# Side-chain changes in an antibody Fv directed at FhaB

A phenylalanine set in a loop of glycines and alanines marked the modelled binding site on FhaB, an FHA domain-containing protein from Planctomycetota. All structures and binding effects described here were computed, and none was measured experimentally.

Target: MAEYGQLVPTGGGDSISLKKDKLLVGRRESCDIVLRFANVSSQHALLTLEAGYWFCKDLGSRNGTKVENLRISRKRLDPGTVIAFAKHAYTVDYDPEALGAFGAPPPDDDHMEEVLRRGLMDRAGLSRRDDKDPFANRNLADDD

Starting Fv: VH: QITLKESGPTLVKPTQTLTLTCTVSGFSVSKDPVHWIRQPPGKALEWLGVIWYNDEKRYNAAFMSRLTITKDNSKNQVVLTMNNMDPVDTATYYCARTSRRYPSFAYWGQGTLVTVSS VL: DIQMTQSPSSLSASVGDRVTITCKASQDIGSWFAWYQQKPGKAPKLLIYDATNRATGVPDRFSGSGYGTDFTFTISSLQPEDIATYFCQQVYELPTTFGQGTKLEIK

Backbone model:
Amino acid sequence: MAEYGQLVPTGGGDSISLKKDKLLVGRRESCDIVLRFANVSSQHALLTLEAGYWFCKDLGSRNGTKVENLRISRKRLDPGTVIAFAKHAYTVDYDPEALGAFGAPPPDDDHMEEVLRRGLMDRAGLSRRDDKDPFANRNLADDD
Amino acid sequence: QITLKESGPTLVKPTQTLTLTCTVSGFSVSKDPVHWIRQPPGKALEWLGVIWYNDEKRYNAAFMSRLTITKDNSKNQVVLTMNNMDPVDTATYYCARTSRRYPSFAYWGQGTLVTVSS
Amino acid sequence: DIQMTQSPSSLSASVGDRVTITCKASQDIGSWFAWYQQKPGKAPKLLIYDATNRATGVPDRFSGSGYGTDFTFTISSLQPEDIATYFCQQVYELPTTFGQGTKLEIK
């Protein structure tokens, strides 16, 4: 595995190593991850590592950034999810515990909005209480 | 077989510095974090801190001012240093590892009792 | 820090009895929760992780339930080898914290 994980193209091809804890994604050659496609903005998105988890912040890109086919502003990238810069999709592959994670993952803008909505709906008696468990999708052997 | 073993002095005088070494086998400290936890006689376990593969550390705030955790990847060891020991620090000290599936402690050392007295 | 309040502090029961121990978290921790057994002079042994899952090799007489703030540990039919102290842990965040324990004795 690359030092901080990798982006695996969903259509095949070489993976992109995540070599720093802060990575600019875009068409411009000065980006940390250079995506040479006309539909990718010059500075499209920013990837940051926070408490063992990768986050993506869209930088006002023309064609958007999507996580699991939903347009995002800022989103935690759980291992195994699909992120797309414009139409160019990648599976996010990393191990949060190896990168400093412990316990419940930190919130994001989409998560925080859901928490606020859930709080209002809990008072009205209409909410669901299940949170996604980030460890449920990990396929590790029992304690090597 | 995953194992952890604590070693170091069993008796320390007040104000002295405690140094304990956790030697592990069956896994590498360059890949998996190692935690330190202590248990005063007859009392609850207290989490002290953790060190990750990249030398990032977190300490319990109650001990942060006098606690240091370091590691040596080549020796597969993690070292706990606690300054200014006091009789209330008398406890069994454990190093431990989580399973890779969940952050509870699946693996523990046997523990070492450290007594702090004159 | 999240406080874990465990009850009872001690318990005496006969072989074959059903034993129940409870633990309450000071805030909602979902299922980020574990149970341990500790015999005198020994390191803790993980019994239940993620509130309900038995660790490898743990007999099925041991079970856990709960979500959020209230958690329950049950031994369905107490055996002589189950004499120990049992305690809970929140693994929701650091510092991870533990209950004070329940000392289980056999009559």
């Amino acid at each position: 595995m690359a030092e901080y994980g990798q982006l695996v193209p969903t259509g095949g091809g070489d993976s992109i190593s995540l070599k720093k804890d802060k990575l600019l994604v875009g068409r411009r050659e000065s980006c940390d991850i250079v995506l040479r496609f006309a539909n990718v903005s010059s500075q499209h998105a920013l990837l940051t590592l926070e408490a063992g988890y990768w986050f993506c912040k869209d930088l006002g890109s023309r064609n958007g950034t999507k996580v699991e086919n939903l347009r995002i502003s800022r989103k935690r990238l759980d291992p195994g999810t699909v992120i797309a810069f414009a139409k160019h999709a990648y599976t996010v592959d990393y191990d949060p515990e190896a990168l400093g994670a412990f316990g419940a993952p930190p919130p994001d803008d989409d998560h925080m909005e859901e928490v606020l909505r859930r709080g209002l709906m809990d008072r009205a008696g209409l909410s669901r209480r299940d949170d996604k468990d980030p460890f449920a999708n990990r396929n590790l052997a029992d304690d090597d | 077989q995953i194992t952890l073993k604590e070693s170091g002095p069993t008796l320390v005088k007040p104000t002295q510095t405690l140094t304990l070494t956790c030697t592990v086998s069956g896994f590498s400290v360059s890949k998996d974090p190692v935690h330190w936890i202590r248990q005063p006689p007859g009392k609850a376990l207290e989490w002290l801190g953790v060190i990750w593969y990249n030398d990032e550390k977190r300490y319990n705030a109650a001990f942060m001012s006098r606690l240091t955790i370091t590691k040596d990847n080549s020796k597969n060891q993690v070292v706990l240093t606690m300054n200014n020991m006091d009789p209330v620090d008398t406890a069994t000290y454990y190093c431990a590892r989580t399973s890779r599936r969940y952050p509870s402690f699946a693996y523990w050392g046997q523990g070492t009792l450290v007594t702090v007295s004159s | 820090d999240i406080q874990m309040t465990q009850s009872p502090s001690s318990l005496s029961a006969s072989v074959g009895d059903r034993v129940t121990i409870t633990c309450k978290a000071s805030q909602d921790i979902g299922s980020w929760f574990a149970w341990y057994q500790q015999k005198p002079g020994k390191a803790p042994k993980l019994l239940i992780y993620d509130a309900t899952n038995r660790a490898t090799g743990v007999p099925d007489r041991f079970s856990g339930s709960g979500y959020g703030t209230d958690f329950t540990f049950t031994i369905s039919s107490l055996q002589p080898e189950d004499i120990a102290t049992y305690f809970c842990q929140q693994v929701y965040e650091l510092p991870t914290t533990f209950g004070q324990g329940t000392k289980l004795e056999i009559k």

H: and L: denote the binder's heavy and light chains, and unprefixed residues belong to the target. Numbering is sequential along each chain.

Initially, that phenylalanine, F102, was surrounded by H:H35, H:P103, L:V91, L:L94 and L:T96. H:W52 and H:Y53 lay along A98 to G100, while H:R97 and H:R101 formed salt bridges with the acidic C-terminal tail. Each step modified the working design, the best variant up to that point.

## Step 1: L:L94N

L:L94N reduced predicted binding and was not kept. The CDR-L3 leucine had rested against F102. The variant could not be placed reliably, but a polar amide would plausibly make a poorer partner for that ring.

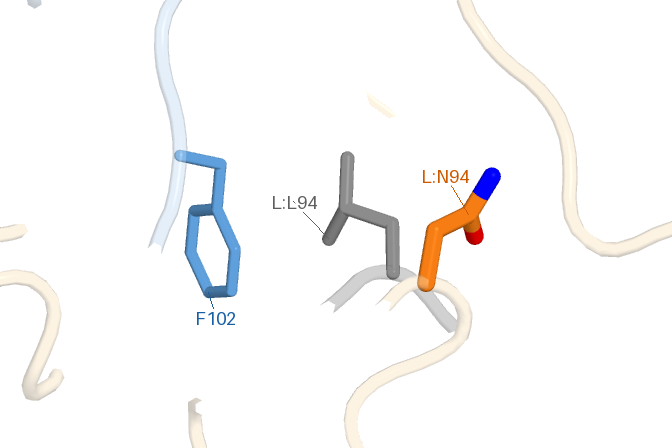
L:L94N overlaid on the earlier pose near F102, with the old side chain gray, the new one orange and the target residue blue. Only one of the repeated predictions is pictured each time, with dashes for its possible hydrogen bonds; a bond that most other predictions lack is treated as absent in the text.

## Step 2: L:N53K and L:V91A

With L:N53K and L:V91A, the Fv was predicted to bind far better, and it became the working design. In CDR-L2, the asparagine had lacked a consistent partner, and the lysine only grazed A136. In CDR-L3, valine had pressed against F102, whereas alanine lightly met F102 and G103. The binder shifted, and H:W52 gained a hydrogen bond to the G100 backbone. A smaller side chain may have let the target loop settle differently, although neither change was tested alone.

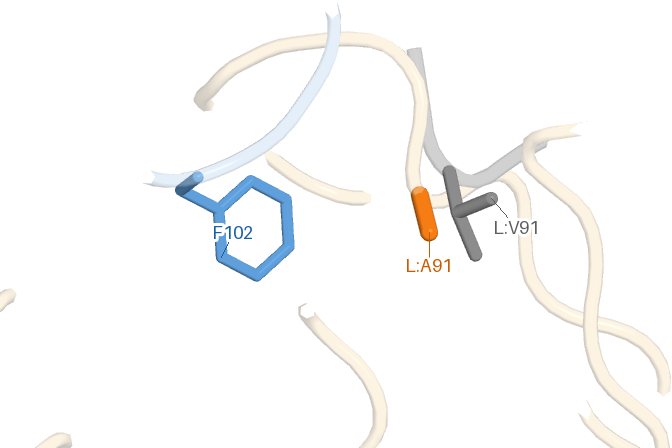
L:V91A beside F102.

## Step 3: H:W52S and H:Y107I

Predicted binding was greatly reduced by H:W52S with H:Y107I, and both were discarded. The CDR-H2 tryptophan had contacted A51 and hydrogen-bonded to the G100 backbone, while serine merely skimmed A98 to G100. In CDR-H3, isoleucine lost the tyrosine's contact with D143. The removal of either aromatic surface could have contributed.

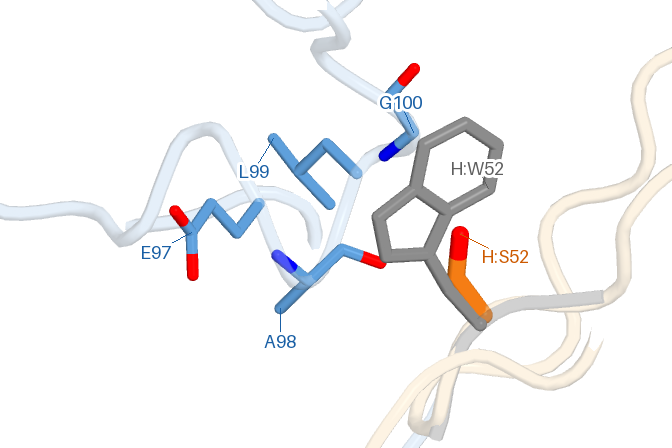
H:W52S near E97 to G100, with the old binder superposed on the new pose.

## Step 4: H:N54K and L:Q89V

The variant carrying H:N54K and L:Q89V was predicted to bind worse and was set aside. In CDR-H2, a hydrogen bond to D21 gave way to a salt bridge with E3, while the CDR-L3 change removed a faint contact with F102. The pose moved, costing H:W52 its hydrogen bond to G100. The new charge pair apparently did not offset these losses.

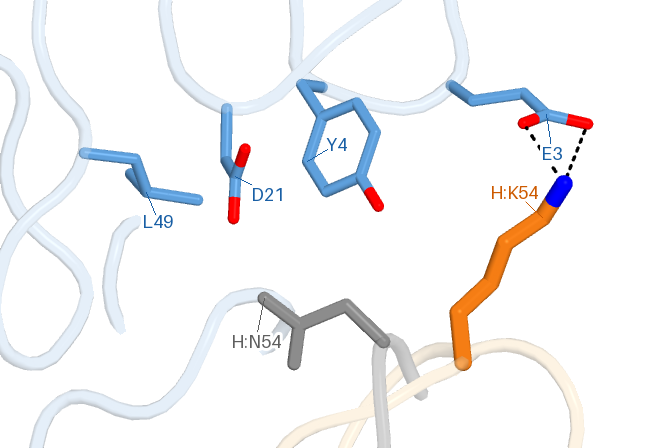
H:N54K with E3, Y4, D21 and L49.

## Step 5: H:K31M and H:N54Y

H:K31M with H:N54Y reduced predicted binding, so the working design stood. The CDR-H1 lysine had brushed A2, and methionine found no regular partner. H:Y54 left D21 to lie against E3 and Y4, hydrogen-bonding to the E3 backbone. Both larger replacements for H:N54 thus accompanied a shifted pose lacking the H:W52 bond to G100, suggesting that compact asparagine suited this arrangement.

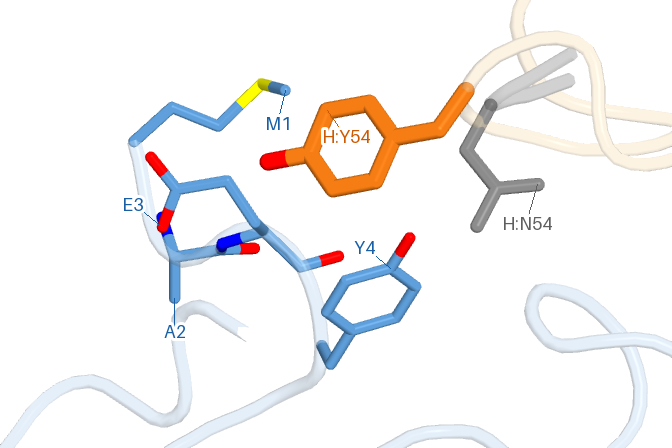
H:N54Y near M1 to Y4, with the old binder superposed on the new pose.

## Step 6: H:R58S and H:R101Q

Combining H:R58S and H:R101Q gave an Fv predicted to bind far worse, and neither was retained. H:R58 in CDR-H2 had only grazed A51, as H:R101 in CDR-H3 had E97, N139, D142 and D143. These faint contacts did not explain so large an effect, and no dependable pose emerged. Losing positive charge near an acidic site was one possible cause.

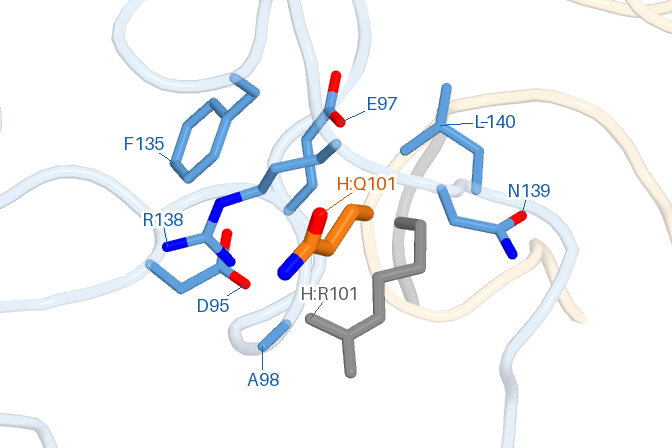
H:R101Q overlaid on the earlier pose, with D95, E97, A98, F135 and R138 to L140.

## Step 7: H:P103K

H:P103K improved predicted binding and entered the working design. The CDR-H3 proline had sat against F102. Lysine instead formed a salt bridge with E97 and lay along P134 and F135. As the pose adjusted, H:R100 gained a salt bridge with D95 and contact with E97, while H:W52 exchanged its G100 hydrogen bond for packing. The gain probably reflected better charge matching with these acidic residues.

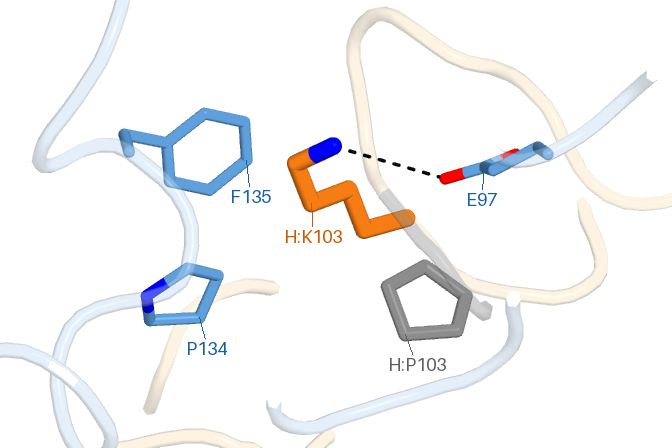
H:P103K with E97, P134 and F135, the old binder superposed on the new pose.

## Step 8: H:R101Y and H:K103R

After H:R101Y and H:K103R, predicted binding was sharply reduced, and the pair was dropped. H:R101 had lightly touched F135 and D143, whereas tyrosine contacted F135, R138 and L140 and hydrogen-bonded to R138. H:R103 lay against E97, F102 and F135 and hydrogen-bonded to the target's Y53, but did not reproduce the lysine's salt bridge. H:R100 also lost its bridge to E97. The added packing seemed a poor exchange for those charge pairs.

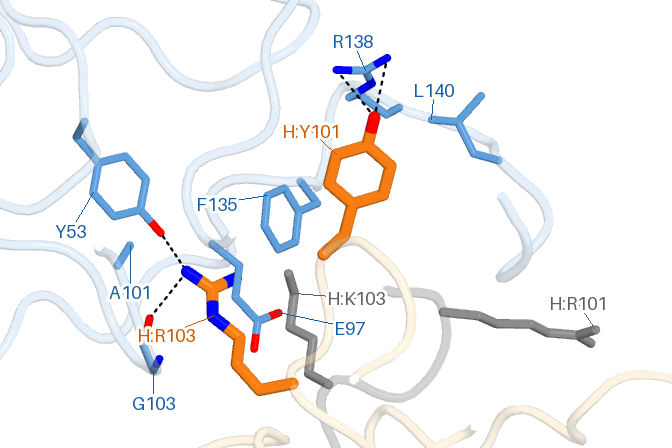
H:K103R and H:R101Y with target residues Y53, E97, A101, G103, F135, R138 and L140.

## Step 9: H:W52F and H:F105L

The Fv with H:W52F and H:F105L was predicted to bind worse and was not carried forward. By this stage, H:W52 hydrogen-bonded to the E97 backbone. Phenylalanine preserved the packing against G100 but lacked the indole NH that can donate such a bond. In CDR-H3, leucine lost a marginal contact with F102. New contacts with D143 and D144 elsewhere apparently did not compensate.

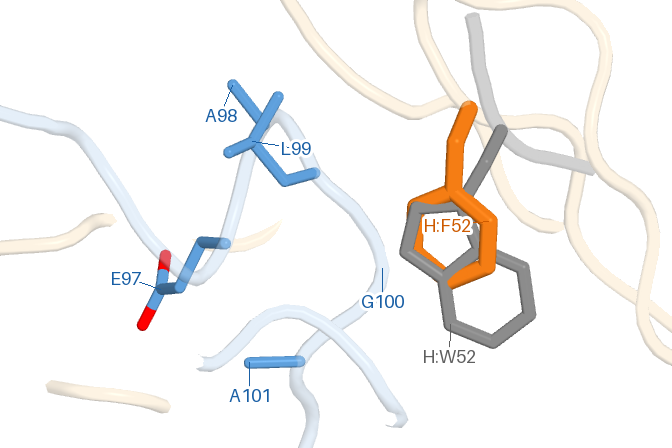
H:W52F alongside E97 to A101.

## Step 10: H:K103W and L:K53Y

H:K103W with L:K53Y greatly reduced predicted binding, so both lysines stayed. Tryptophan covered E97 and A101 to G103 and hydrogen-bonded to the A101 backbone, but the pose shifted and the lysine's salt bridge disappeared. L:K53 had brushed F135, whereas tyrosine made no lasting contact. Bulk again appeared not to substitute for charge.

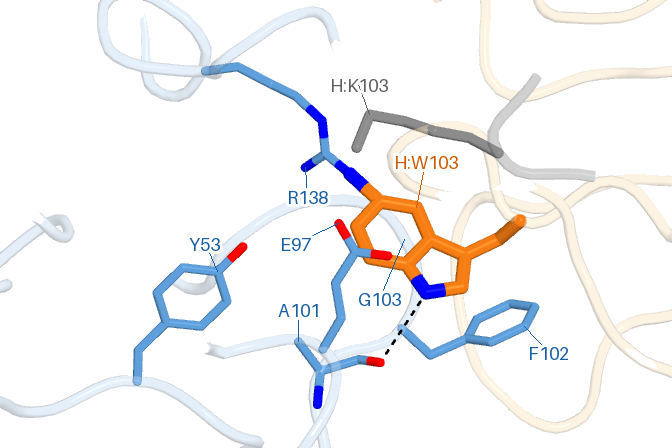
H:K103W with target residues Y53, E97, A101 to G103 and R138, the old binder superposed on the new pose.

## Step 11: H:S99N and L:Y49K

With H:S99N and L:Y49K, the binder was predicted to bind much worse, and the changes were rejected. The CDR-H3 serine had grazed E97, while asparagine contacted D144. The framework tyrosine had rested on F135, while lysine formed salt bridges with D142 and D144. In the altered pose, H:R100 lost its bridges to D95 and E97, suggesting that the tail was engaged at the expense of more useful interactions.

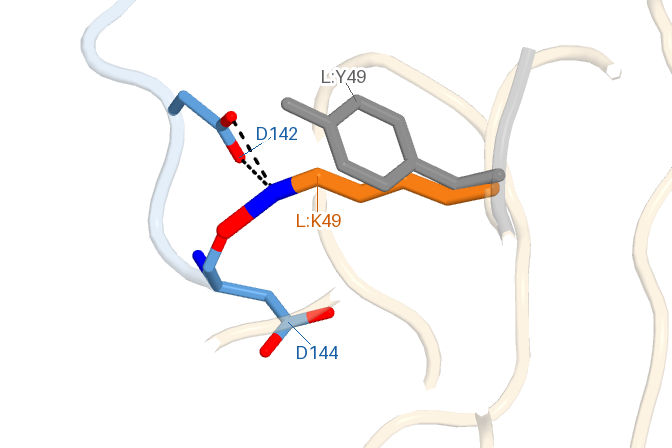
L:Y49K with D142 and D144, the old binder superposed on the new pose.

## Step 12: L:S31R and L:L94Y

Predicted binding was strongly reduced by L:S31R with L:L94Y, leaving the working design in place. The CDR-L1 serine had shared a backbone hydrogen bond with K132, and the leucine had contacted F102. The variant's pose was too uncertain to interpret. Crowding of F102 by tyrosine was conceivable, but the arginine could equally have been responsible.

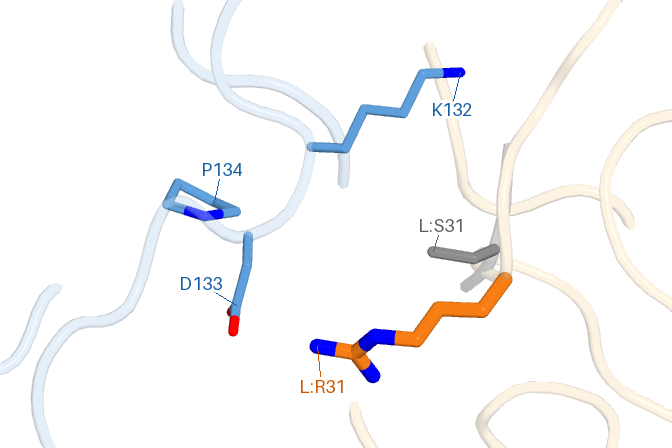
L:S31R near K132, D133 and P134.

## Step 13: H:W52S and L:D28W

H:W52S paired with L:D28W reduced predicted binding, and neither was adopted. Serine gave up the hydrogen bond to the E97 backbone and only skimmed A98 to G100, while H:R100 lost its E97 salt bridge. The CDR-L1 change traded contact with K132 for contact with R128. Every variant lacking H:W52 had now ranked lower, although each carried a second change.

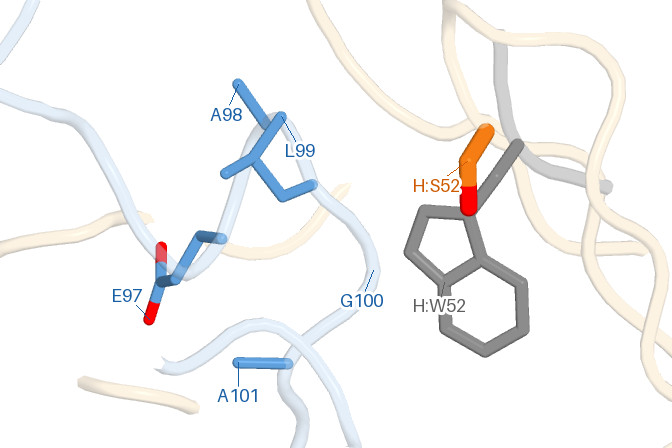
H:W52S alongside E97 to A101.

## Step 14: H:Y53N and H:K103P

The combination of H:Y53N and H:K103P was predicted to bind far worse and was discarded. The CDR-H2 tyrosine had lain against Y4, A98 and L99, whereas asparagine scarcely reached Y4 and L99. Proline returned to F102, and the salt bridges from H:K103 to E97 and from H:R100 to D95 and E97 vanished. Reversing step 7 probably explained part of the decline, and the missing ring may have added to it.

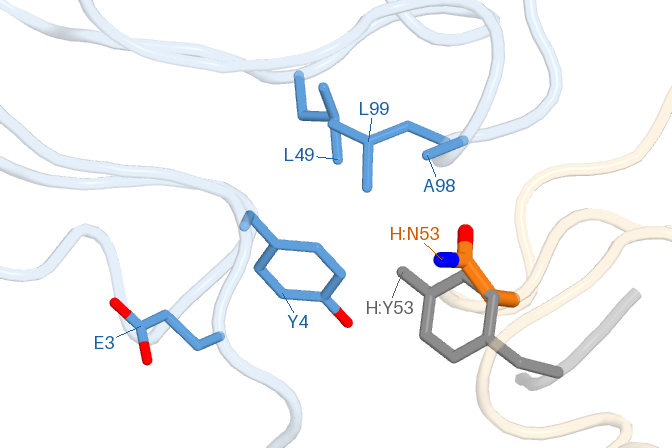
H:Y53N with E3, Y4, L49, A98 and L99.

## Step 15: H:Y53F and L:G30S

Predicted binding was improved by H:Y53F with L:G30S, and both were kept. Phenylalanine maintained contact with Y4 and L99, though not A98. In CDR-L1, serine lost the glycine's slight contact with K132, and elsewhere H:R101 settled against D142. A ring without a hydroxyl may have suited the largely nonpolar patch, but the contacts did not clearly explain the gain or assign it to either change.

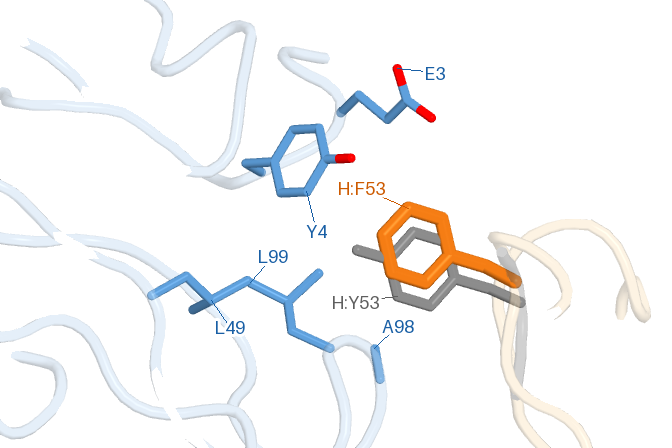
H:Y53F with E3, Y4, L49, A98 and L99.

## The final design and the preferences of the site

The best design came from step 15 and was predicted to bind far better than the start. It carried H:Y53F, H:P103K, L:G30S, L:N53K and L:V91A.

Final Fv: VH: QITLKESGPTLVKPTQTLTLTCTVSGFSVSKDPVHWIRQPPGKALEWLGVIWFNDEKRYNAAFMSRLTITKDNSKNQVVLTMNNMDPVDTATYYCARTSRRYKSFAYWGQGTLVTVSS VL: DIQMTQSPSSLSASVGDRVTITCKASQDISSWFAWYQQKPGKAPKLLIYDATKRATGVPDRFSGSGYGTDFTFTISSLQPEDIATYFCQQAYELPTTFGQGTKLEIK

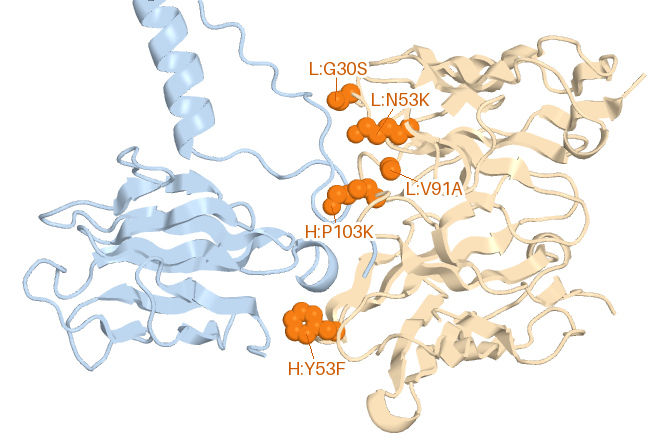
The final complex, with the target pale blue, the binder pale orange and side chains differing from the start as orange spheres.

The predictions favored enclosing F102 with H:H35, L:T96 and a nonpolar L:L94, with a small L:A91 nearby. L:W32 covered G103 and A104, and L:Y92 paired with the A104 backbone. CDR-H2 fared best with aromatic residues: H:W52 for packing on G100 and hydrogen-bonding to the E97 backbone, and H:F53 against Y4 and L99.

For the acidic residues, the predictions favored well-placed positive charges: H:K103 at E97, H:R100 at D95, and H:R97 at D143 and D144. They disfavored asparagine in place of L:L94 and, on the evidence of paired changes, shrinking the CDR-H2 rings, enlarging H:N54, removing H:R101, or giving up the D95 and E97 salt bridges for extra packing or contacts with the tail.